# Side-chain mutations in a minibinder against a Sphingobacterium Gp36 family protein

A protein surface that mixes exposed hydrocarbon with charged groups poses a double problem: a binder must cover the nonpolar side chains closely without stripping the charges of their partners or their water. The target here, a phage Gp36 family protein from Sphingobacterium, presents such a surface on its helices and adjoining loops. The binder is a helical protein of 79 residues.

Target sequence: MSFITKEELKTVSTLEIVNLITGTEDSIVEDIIDESVELMENYLFQYYDTDTIFSAIGKARKKIVVRLLKKIVIHEIFVRRSRVMNQTVKDGYDEAIALLESAGTGEIKLDLPSKIVDSDGDGVPDKEVSFLKLGSNKNYPNHW

Starting binder sequence: SWKEDLLEGIIEILEEDSSGNEEAKEAIKKLKKAIESGDKQAIAKALQEIAKKAGDDDTLALISVLALLISYVLSRRSS

This is the structural model for those sequences.
């Protein structure tokens, strides 16, 4: 009889990888996506219509939003699931947060649906939006 | 979908980290084809090849997270 089974061959070379890809960790990734969307909303809500931005589906989604969300979610998976952080992932996350912070304070303008409709130019109700700054709800639940 | 975008995003990072390693690049191409087919054994072999060819801790960490995202993508497609 063969002393080496198919399971033992997987153990030597691929079993850890096969086990990783056959796991059922859907809820963890979904939770991280939801949390990352909320994080982006908290940065953007002052000047941007976050309900419109994050209700878009498929090709209607703004590419900058998809790019930023990808960088944040991947980083958060690393924080929760890896003992070793990848430098490219960390750099991408830091860039994404810096961009969101600049957009959220109005330092830069992103091509995203805004609460202020520039096509009319009347600016109503821009004073109230500008007055609601990001500092009203600060939370650092992160980084385990 | 968001989950497919995430998978693309981490593969792009893996490709960037492997830009100076032609053997790793070839293994990544095999990985992409294996993911399209849904063949978990082919996926695992491609990930193993990438791990062996790239060989650093940063790339190995990417592979473990990539495996999680592949599992996430595949489980939604099969159910």
């Amino acid at each position: 009889m063969s002393f080496i089974t198919k399971e033992e061959l997987k153990t030597v070379s691929t079993l850890e990888i096969v086990n990783l890809i056959t796991g059922t960790e859907d809820s963890i990734v979904e939770d991280i996506i939801d949390e990352s969307v909320e994080l982006m909303e908290n940065y953007l809500f002052q000047y941007y219509d976050t309900d419109t931005i994050f209700s878009a589906i498929g090709k209607a989604r703004k590419k900058i939003v998809v790019r930023l969300l990808k960088k944040i979610v991947i980083h958060e998976i690393f924080v929760r699931r890896s003992r070793v952080m990848n430098q490219t992932v960390k750099d991408g996350y830091d860039e994404a947060i810096a961009l969101l912070e600049s957009a959220g304070t109005g330092e830069i303008k992103l091509d995203l649906p805004s609460k202020i409709v520039d096509s009319d130019g009347d600016g109503v109700p821009d004073k109230e939006v500008s007055f609601l700054k990001l500092g009203s709800n600060k939370n650092y639940p992160n980084h385990w | 979908s968001w989950k497919e975008d995430l998978l693309e995003g981490i593969i792009e990072i893996l490709e960037e980290d492997s830009s100076g390693n032609e053997e790793a690049k070839e293994a990544i191409k095999k990985l992409k084809k294996a993911i399209e087919s849904g063949d978990k054994q082919a996926i695992a072999k491609a990930l193993q090849e990438i791990a062996k060819k790239a060989g650093d801790d940063d790339t190995l960490a990417l592979i473990s997270v990539l495996a999680l995202l592949i599992s996430y993508v595949l489980s939604r497609r099969s159910s």

All structures are computed, and every change in binding reflects how a model rates the predicted interface, not a measurement. Each mutant is built on and compared with the template, the best design up to that point. Mutations always refer to the binder.

## Asp5Ala

Predicted binding is reduced by Asp5Ala. In the template, Asp5 of helix 1 forms a salt bridge with target Arg61 and lies against target Val66 and Lys70. Alanine has neither the charge nor the reach, which may explain the loss, although the mutant yields no reliable binding mode to inspect.

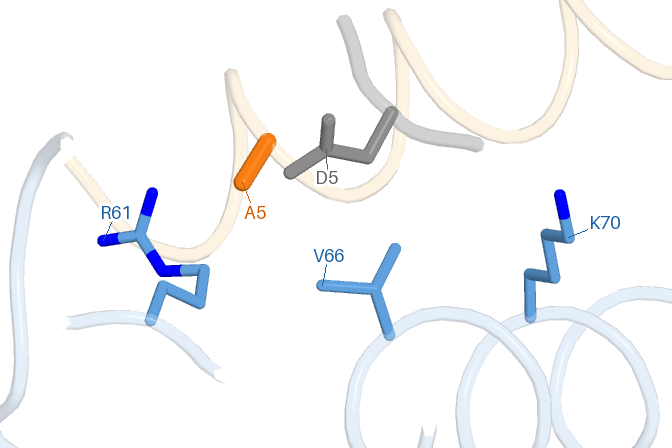
Asp5Ala near target Arg61, Val66 and Lys70, with the old side chain in gray, the new one in orange and target residues in blue. In every panel, a dashed line is a polar contact in that particular model; only those that persist from model to model count as bonds in the text.

## Ile43Asn + Leu68Ile + Ser75Phe

This mutant is inferior by the score. Ile43 of helix 3 rests on target Ile21; in helix 4, Leu68 meets target Glu25 and Val29, and Ser75 hydrogen-bonds to target Asp26. The mutations make a nonpolar contact polar, move a branch point and remove a hydroxyl. Any could be responsible, and the complex is too uncertain to tell.

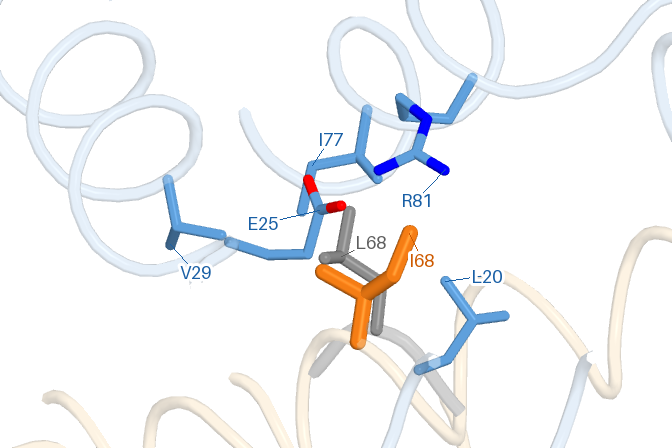
Leu68Ile with target Leu20, Glu25, Val29, Ile77 and Arg81.

## Asp58Tyr

Asp58Tyr is predicted to be harmful. Asp58, early in helix 4, touches target Asn86 and makes a backbone hydrogen bond with it. A large ring may be hard to accommodate beside this target loop, but the model cannot place the mutant with confidence.

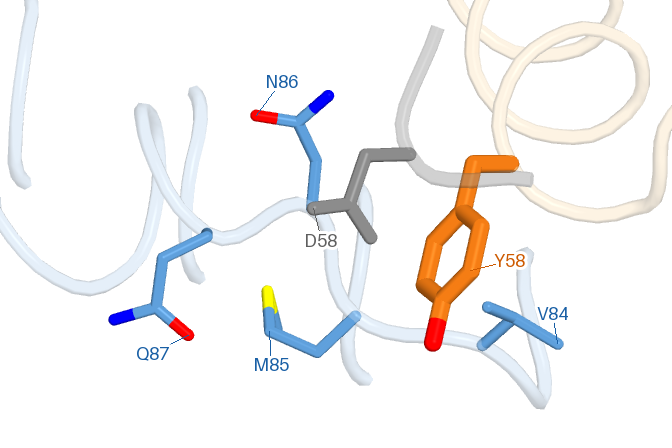
Asp58Tyr beside target Val84, Met85, Asn86 and Gln87.

## Trp2Phe + Ser71Lys

The modelled interface improves greatly with Trp2Phe + Ser71Lys. Trp2 of helix 1 lies against target Arg61, Val66 and Leu69. Phe2 leaves Arg61, keeps the other partners and adds target Ile33, Lys70 and Val73, suggesting that the smaller ring settles better into this largely nonpolar patch.

In helix 4, Ser71 hydrogen-bonds to the target backbone at Ile21 and Gly23. Lys71 bonds instead to the backbone of target Thr24, stays against Ile21 and reaches Glu25, an acidic neighbor suited to its charge. Elsewhere, binder Arg76 gains a salt bridge to target Glu25 and binder Leu69 meets target Val29, while contacts with target Asp26 lapse. The credit cannot be divided, and both mutations enter the template.

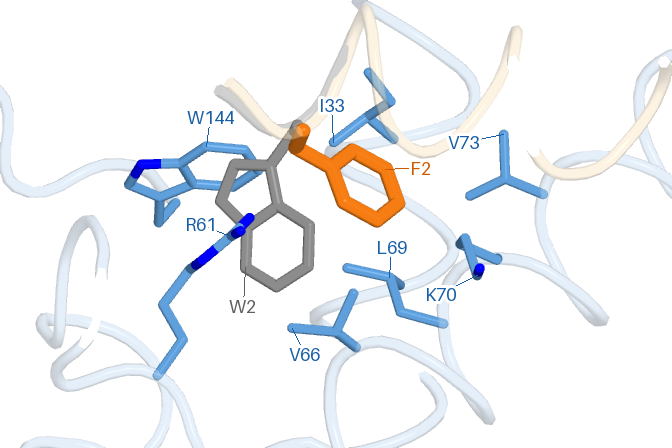
Trp2Phe among target Ile33, Arg61, Val66, Leu69, Lys70 and Val73.

## Asp5Gln + Ile13Arg + Leu62Ser

Predicted binding falls sharply for this combination. Gln5 loses the salt bridge to target Arg61, Arg13 keeps the contact that isoleucine makes with target Thr88, and Ser62 only grazes target Phe78 and Asn86, which leucine covers. Binder Asp17 also loses its hydrogen bond to Asn86. Uncovering an aromatic ring and breaking a charge pair are both plausible costs.

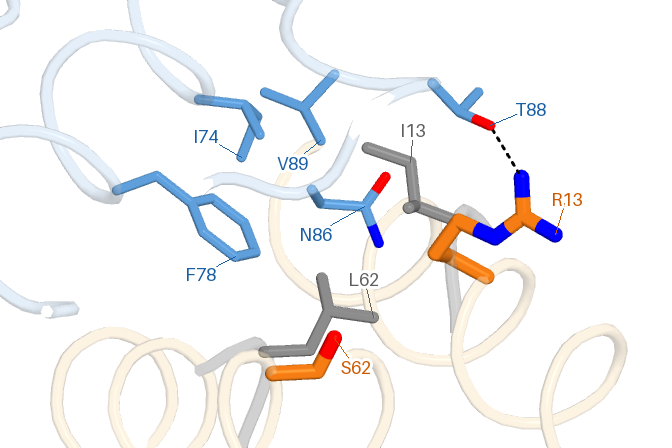
Ile13Arg and Leu62Ser with target Ile74, Phe78, Asn86, Thr88 and Val89.

## Val65Asn

With Val65Asn, the modelled interface deteriorates. Val65 of helix 4 sits against target Ile77 and Phe78. Asparagine retains these neighbors and adds hydrogen bonds to target Arg81 and Ser82, while binder Arg76 loses its salt bridge to target Glu25. The new bonds apparently do not repay the cost of placing an amide against hydrocarbon.

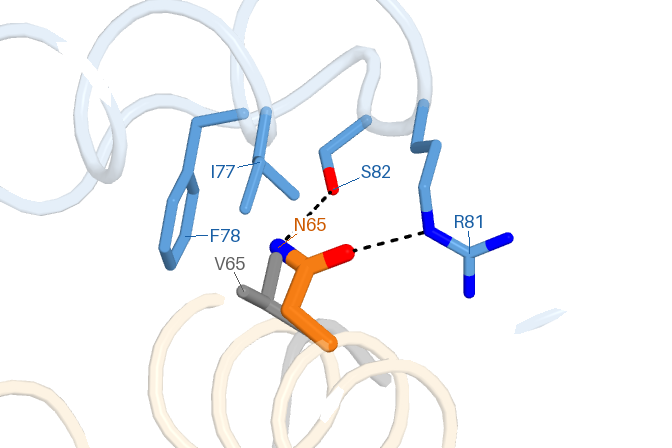
Val65Asn with target Ile77, Phe78, Arg81 and Ser82.

## Leu6Met

Leu6Met is far inferior by the score. Leu6 of helix 1 contacts target Lys70 and Val73, whereas methionine keeps only Val73, and binder Leu69 parts from target Val29. Both side chains are nonpolar, so the branched shape of leucine probably matters here.

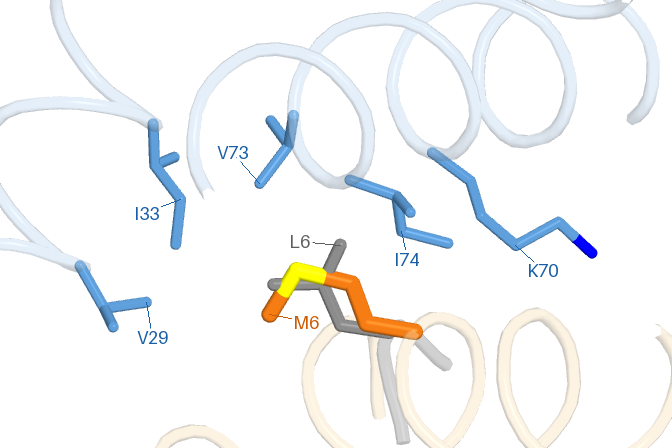
Leu6Met near target Val29, Ile33, Lys70, Val73 and Ile74.

## Leu68Phe

The prediction for Leu68Phe is weaker binding. Leu68 touches target Val29, and the larger ring extends to target Asp26, Glu30 and Ile33 as well. However, the whole binder shifts, and its Phe2 loses target Ile33, Val66 and Lys70 while finding Val37. Extra local contact seems to come at the expense of a good fit elsewhere.

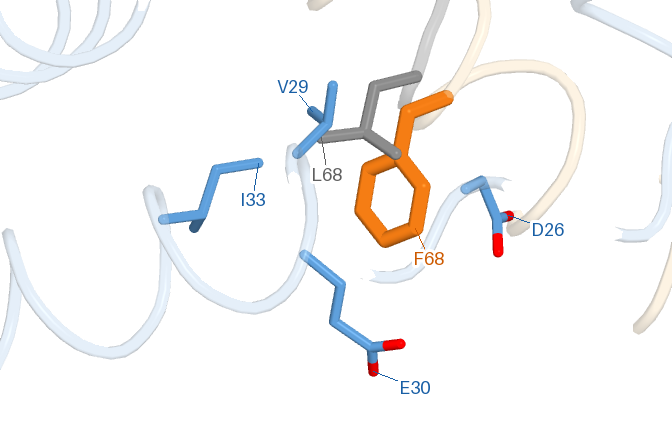
Leu68Phe with target Asp26, Val29, Glu30 and Ile33, the old binder superposed on the new pose.

## Ala67Lys + Ile70Lys

This pair is predicted to be very harmful. In helix 4, Ala67 brushes target Ile21 and Ile70 lies firmly against it. No dependable complex emerges for the mutant; a likely reason is that long, charged side chains are poor partners for this nonpolar residue.

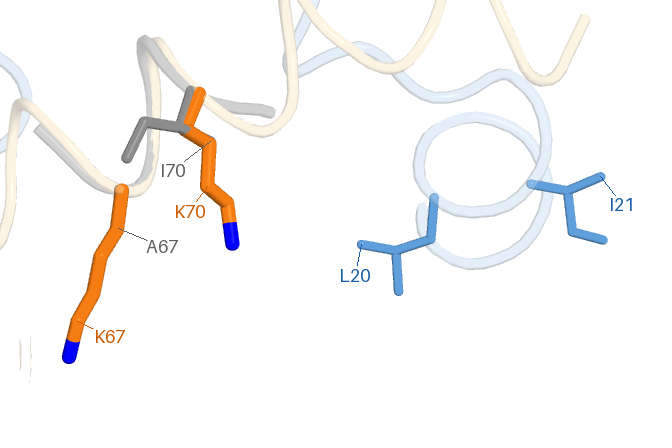
Ala67Lys and Ile70Lys facing target Leu20 and Ile21.

## Lys71Arg

Predicted binding is essentially unchanged by Lys71Arg. Arginine stays beside target Glu25 and trades the hydrogen bond to the backbone of target Thr24 for one to that of Leu20, but it also approaches the like charge of target Arg81. These effects may offset each other. The template keeps lysine.

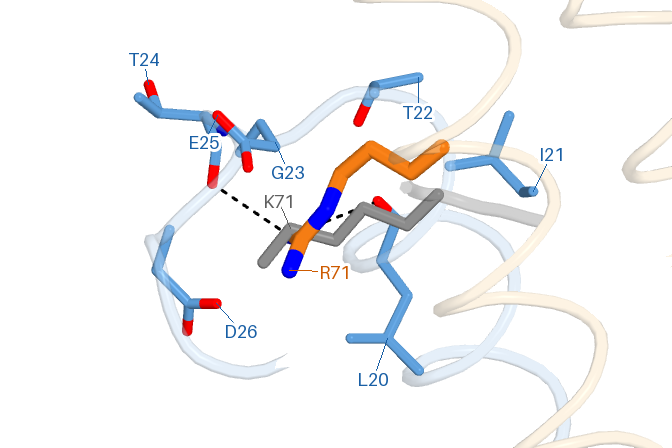
Lys71Arg along the target segment from Leu20 to Asp26.

## Glu16Lys + Val65Met

The modelled interface deteriorates markedly with Glu16Lys + Val65Met. Position 16 in helix 1 hardly reaches target Thr88 with either charge. Met65 keeps target Ile77 and Phe78, although binder Leu69 loses Ile77. The longer side chain may disturb its neighbor, but these small changes do not readily explain so large a drop.

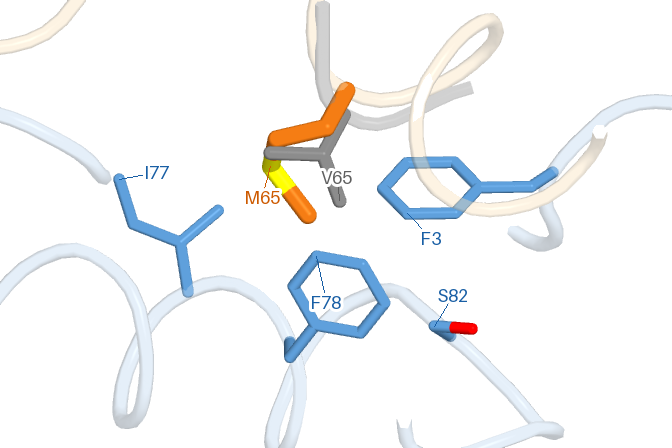
Val65Met with target Phe3, Ile77, Phe78 and Ser82.

## Ala51Ile

Ala51Ile improves predicted binding. Ala51 of helix 3 has no consistent contact with the target, whereas isoleucine reaches target Leu9 and Lys10. Binder Leu68 also gains target Arg81. The added hydrocarbon probably covers surface that alanine leaves open, and Ile51 is carried forward.

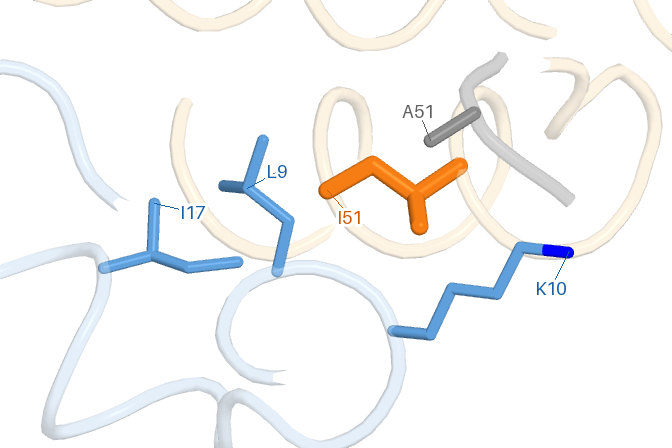
Ala51Ile near target Leu9, Lys10 and Ile17.

## Gln48Glu + Ser64Asp + Tyr72Trp

This mutant is superior by the score. Glu48 in helix 3 keeps the hydrogen bond to target Thr14 and the contact with Ile17, but loses glutamine's bond to the backbone of target Val12. In helix 4, Ser64 has no regular partner, and Asp64 comes only marginally near target Phe3 and the oppositely charged Arg81. Trp72 gives up tyrosine's hydrogen bond to target Glu30 while extending its coverage from Val29 and Glu30 to Ile33.

Broader nonpolar contact may account for the gain, though no mutation is tested alone. Binder Asp5 also loses its salt bridge to target Arg61, so that pair appears dispensable in this setting. All three mutations join the template.

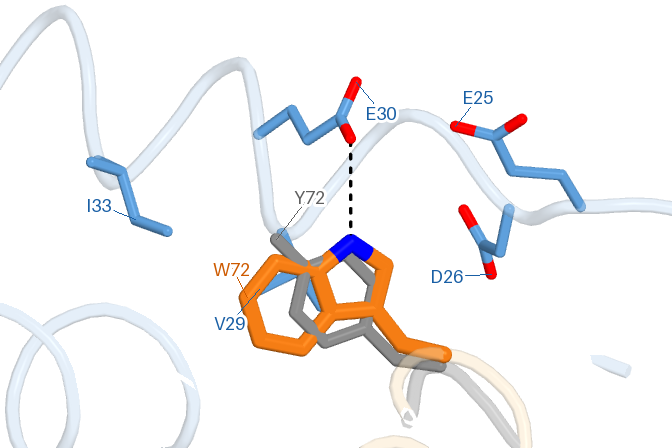
Tyr72Trp with target Glu25, Asp26, Val29, Glu30 and Ile33.

## Asp58Leu + Val65Ile

A large reduction in predicted binding follows Asp58Leu + Val65Ile. Position 58 remains at the fringe, near target Val84, while Ile65 adds target Arg81 to Ile77 and Phe78. The contacts offer no clear explanation. Crowding at position 65 is possible, but so is a cost of removing Asp58, whose earlier replacement also lowers the score.

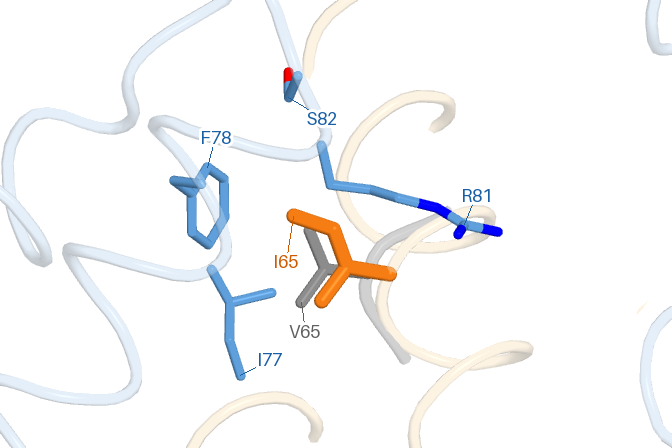
Val65Ile with target Ile77, Phe78, Arg81 and Ser82.

## Ile10Lys + Gly55Ser + Asp64Gly

Here the mutant scores far below the template. Ile10 of helix 1 rests on target Ile74, the loop residue Gly55 makes no lasting target contact, and Asp64 is peripheral. The mutant's placement is unresolved. A charge against Ile74 could be costly, as could losing a flexible loop glycine or putting glycine into a helix.

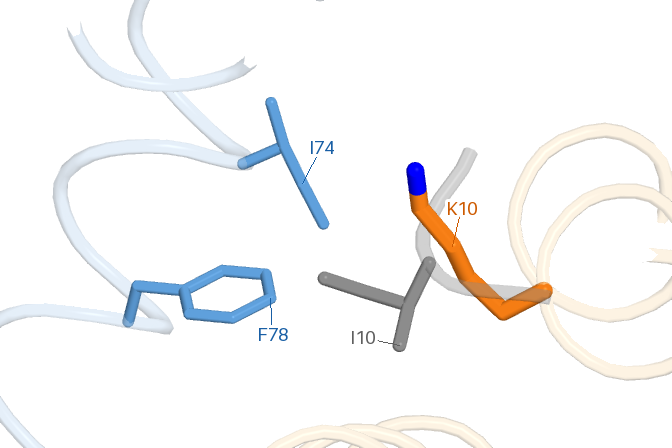
Ile10Lys facing target Ile74 and Phe78.

## Leu62Phe

Leu62Phe is harmful in the prediction. Like leucine, Phe62 in helix 4 contacts target Phe78, and it also reaches Asn86. Binder Ile10, Ile13 and Asp17 gain contacts with target Phe78, Val89 and Asn86, respectively. These additions leave the decline unexplained, and show that more contacts need not mean a better modelled interface.

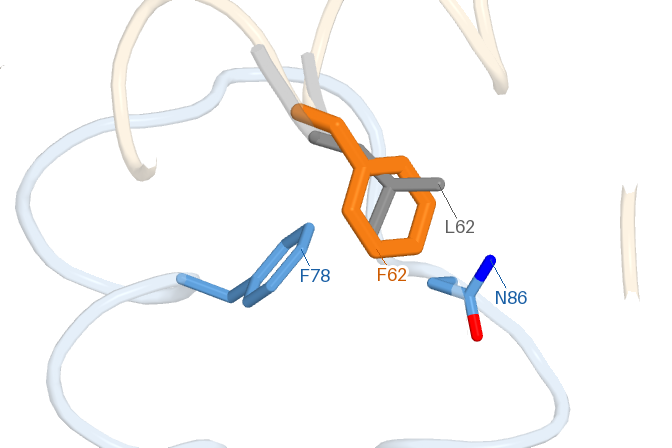
Leu62Phe with target Phe78 and Asn86.

## The final design and what the target favors

The best design carries Trp2Phe + Gln48Glu + Ala51Ile + Ser64Asp + Ser71Lys + Tyr72Trp. It is far superior to the start by the score, and its interface is predicted with confidence.

Final binder sequence: SFKEDLLEGIIEILEEDSSGNEEAKEAIKKLKKAIESGDKQAIAKALEEIIKKAGDDDTLALIDVLALLIKWVLSRRSS

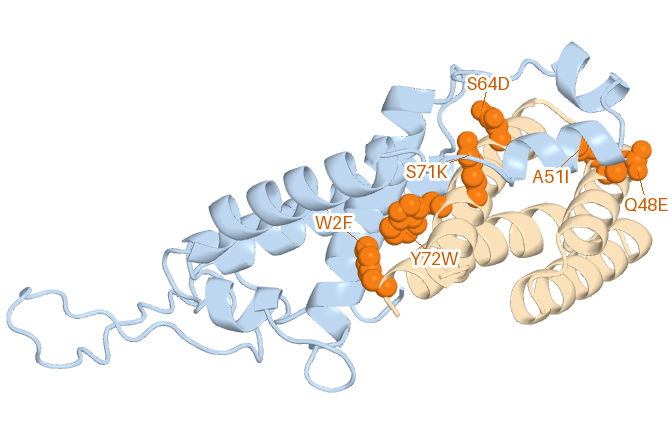
The final complex, with the target in pale blue, the binder in pale orange and side chains that differ from the start as orange spheres.

The predictions favor closely fitted nonpolar side chains along three binder helices. In helix 1, Phe2, Leu6 and Ile10 cover the target patch that includes Ile33, Val66, Val73 and Ile74. In helix 3, Ile43 and Leu47 meet target Ile21 and Ile17, and Ile51 extends the interface to target Leu9. Helix 4 supplies Leu62 and Val65 against target Phe78, Leu68, Leu69 and Trp72 around target Val29, and Ile70 against target Ile21.

Polar groups suit the margins: a hydrogen-bonding residue at binder position 48 for target Thr14, lysine or arginine at 71 by the target loop around Gly23, and Arg76 for target Glu25 and Glu30. Asp5 and Asp58 are best retained, although neither has a firm contact in the final model.

The predictions disfavor phenylalanine at binder positions 62 and 68, methionine at 6 and asparagine at 65. Combined mutants also caution against enlarging Val65 or placing lysine against target Ile21 or Ile74. Added bulk is favored where it reaches uncovered nonpolar surface without displacing the rest of the binder.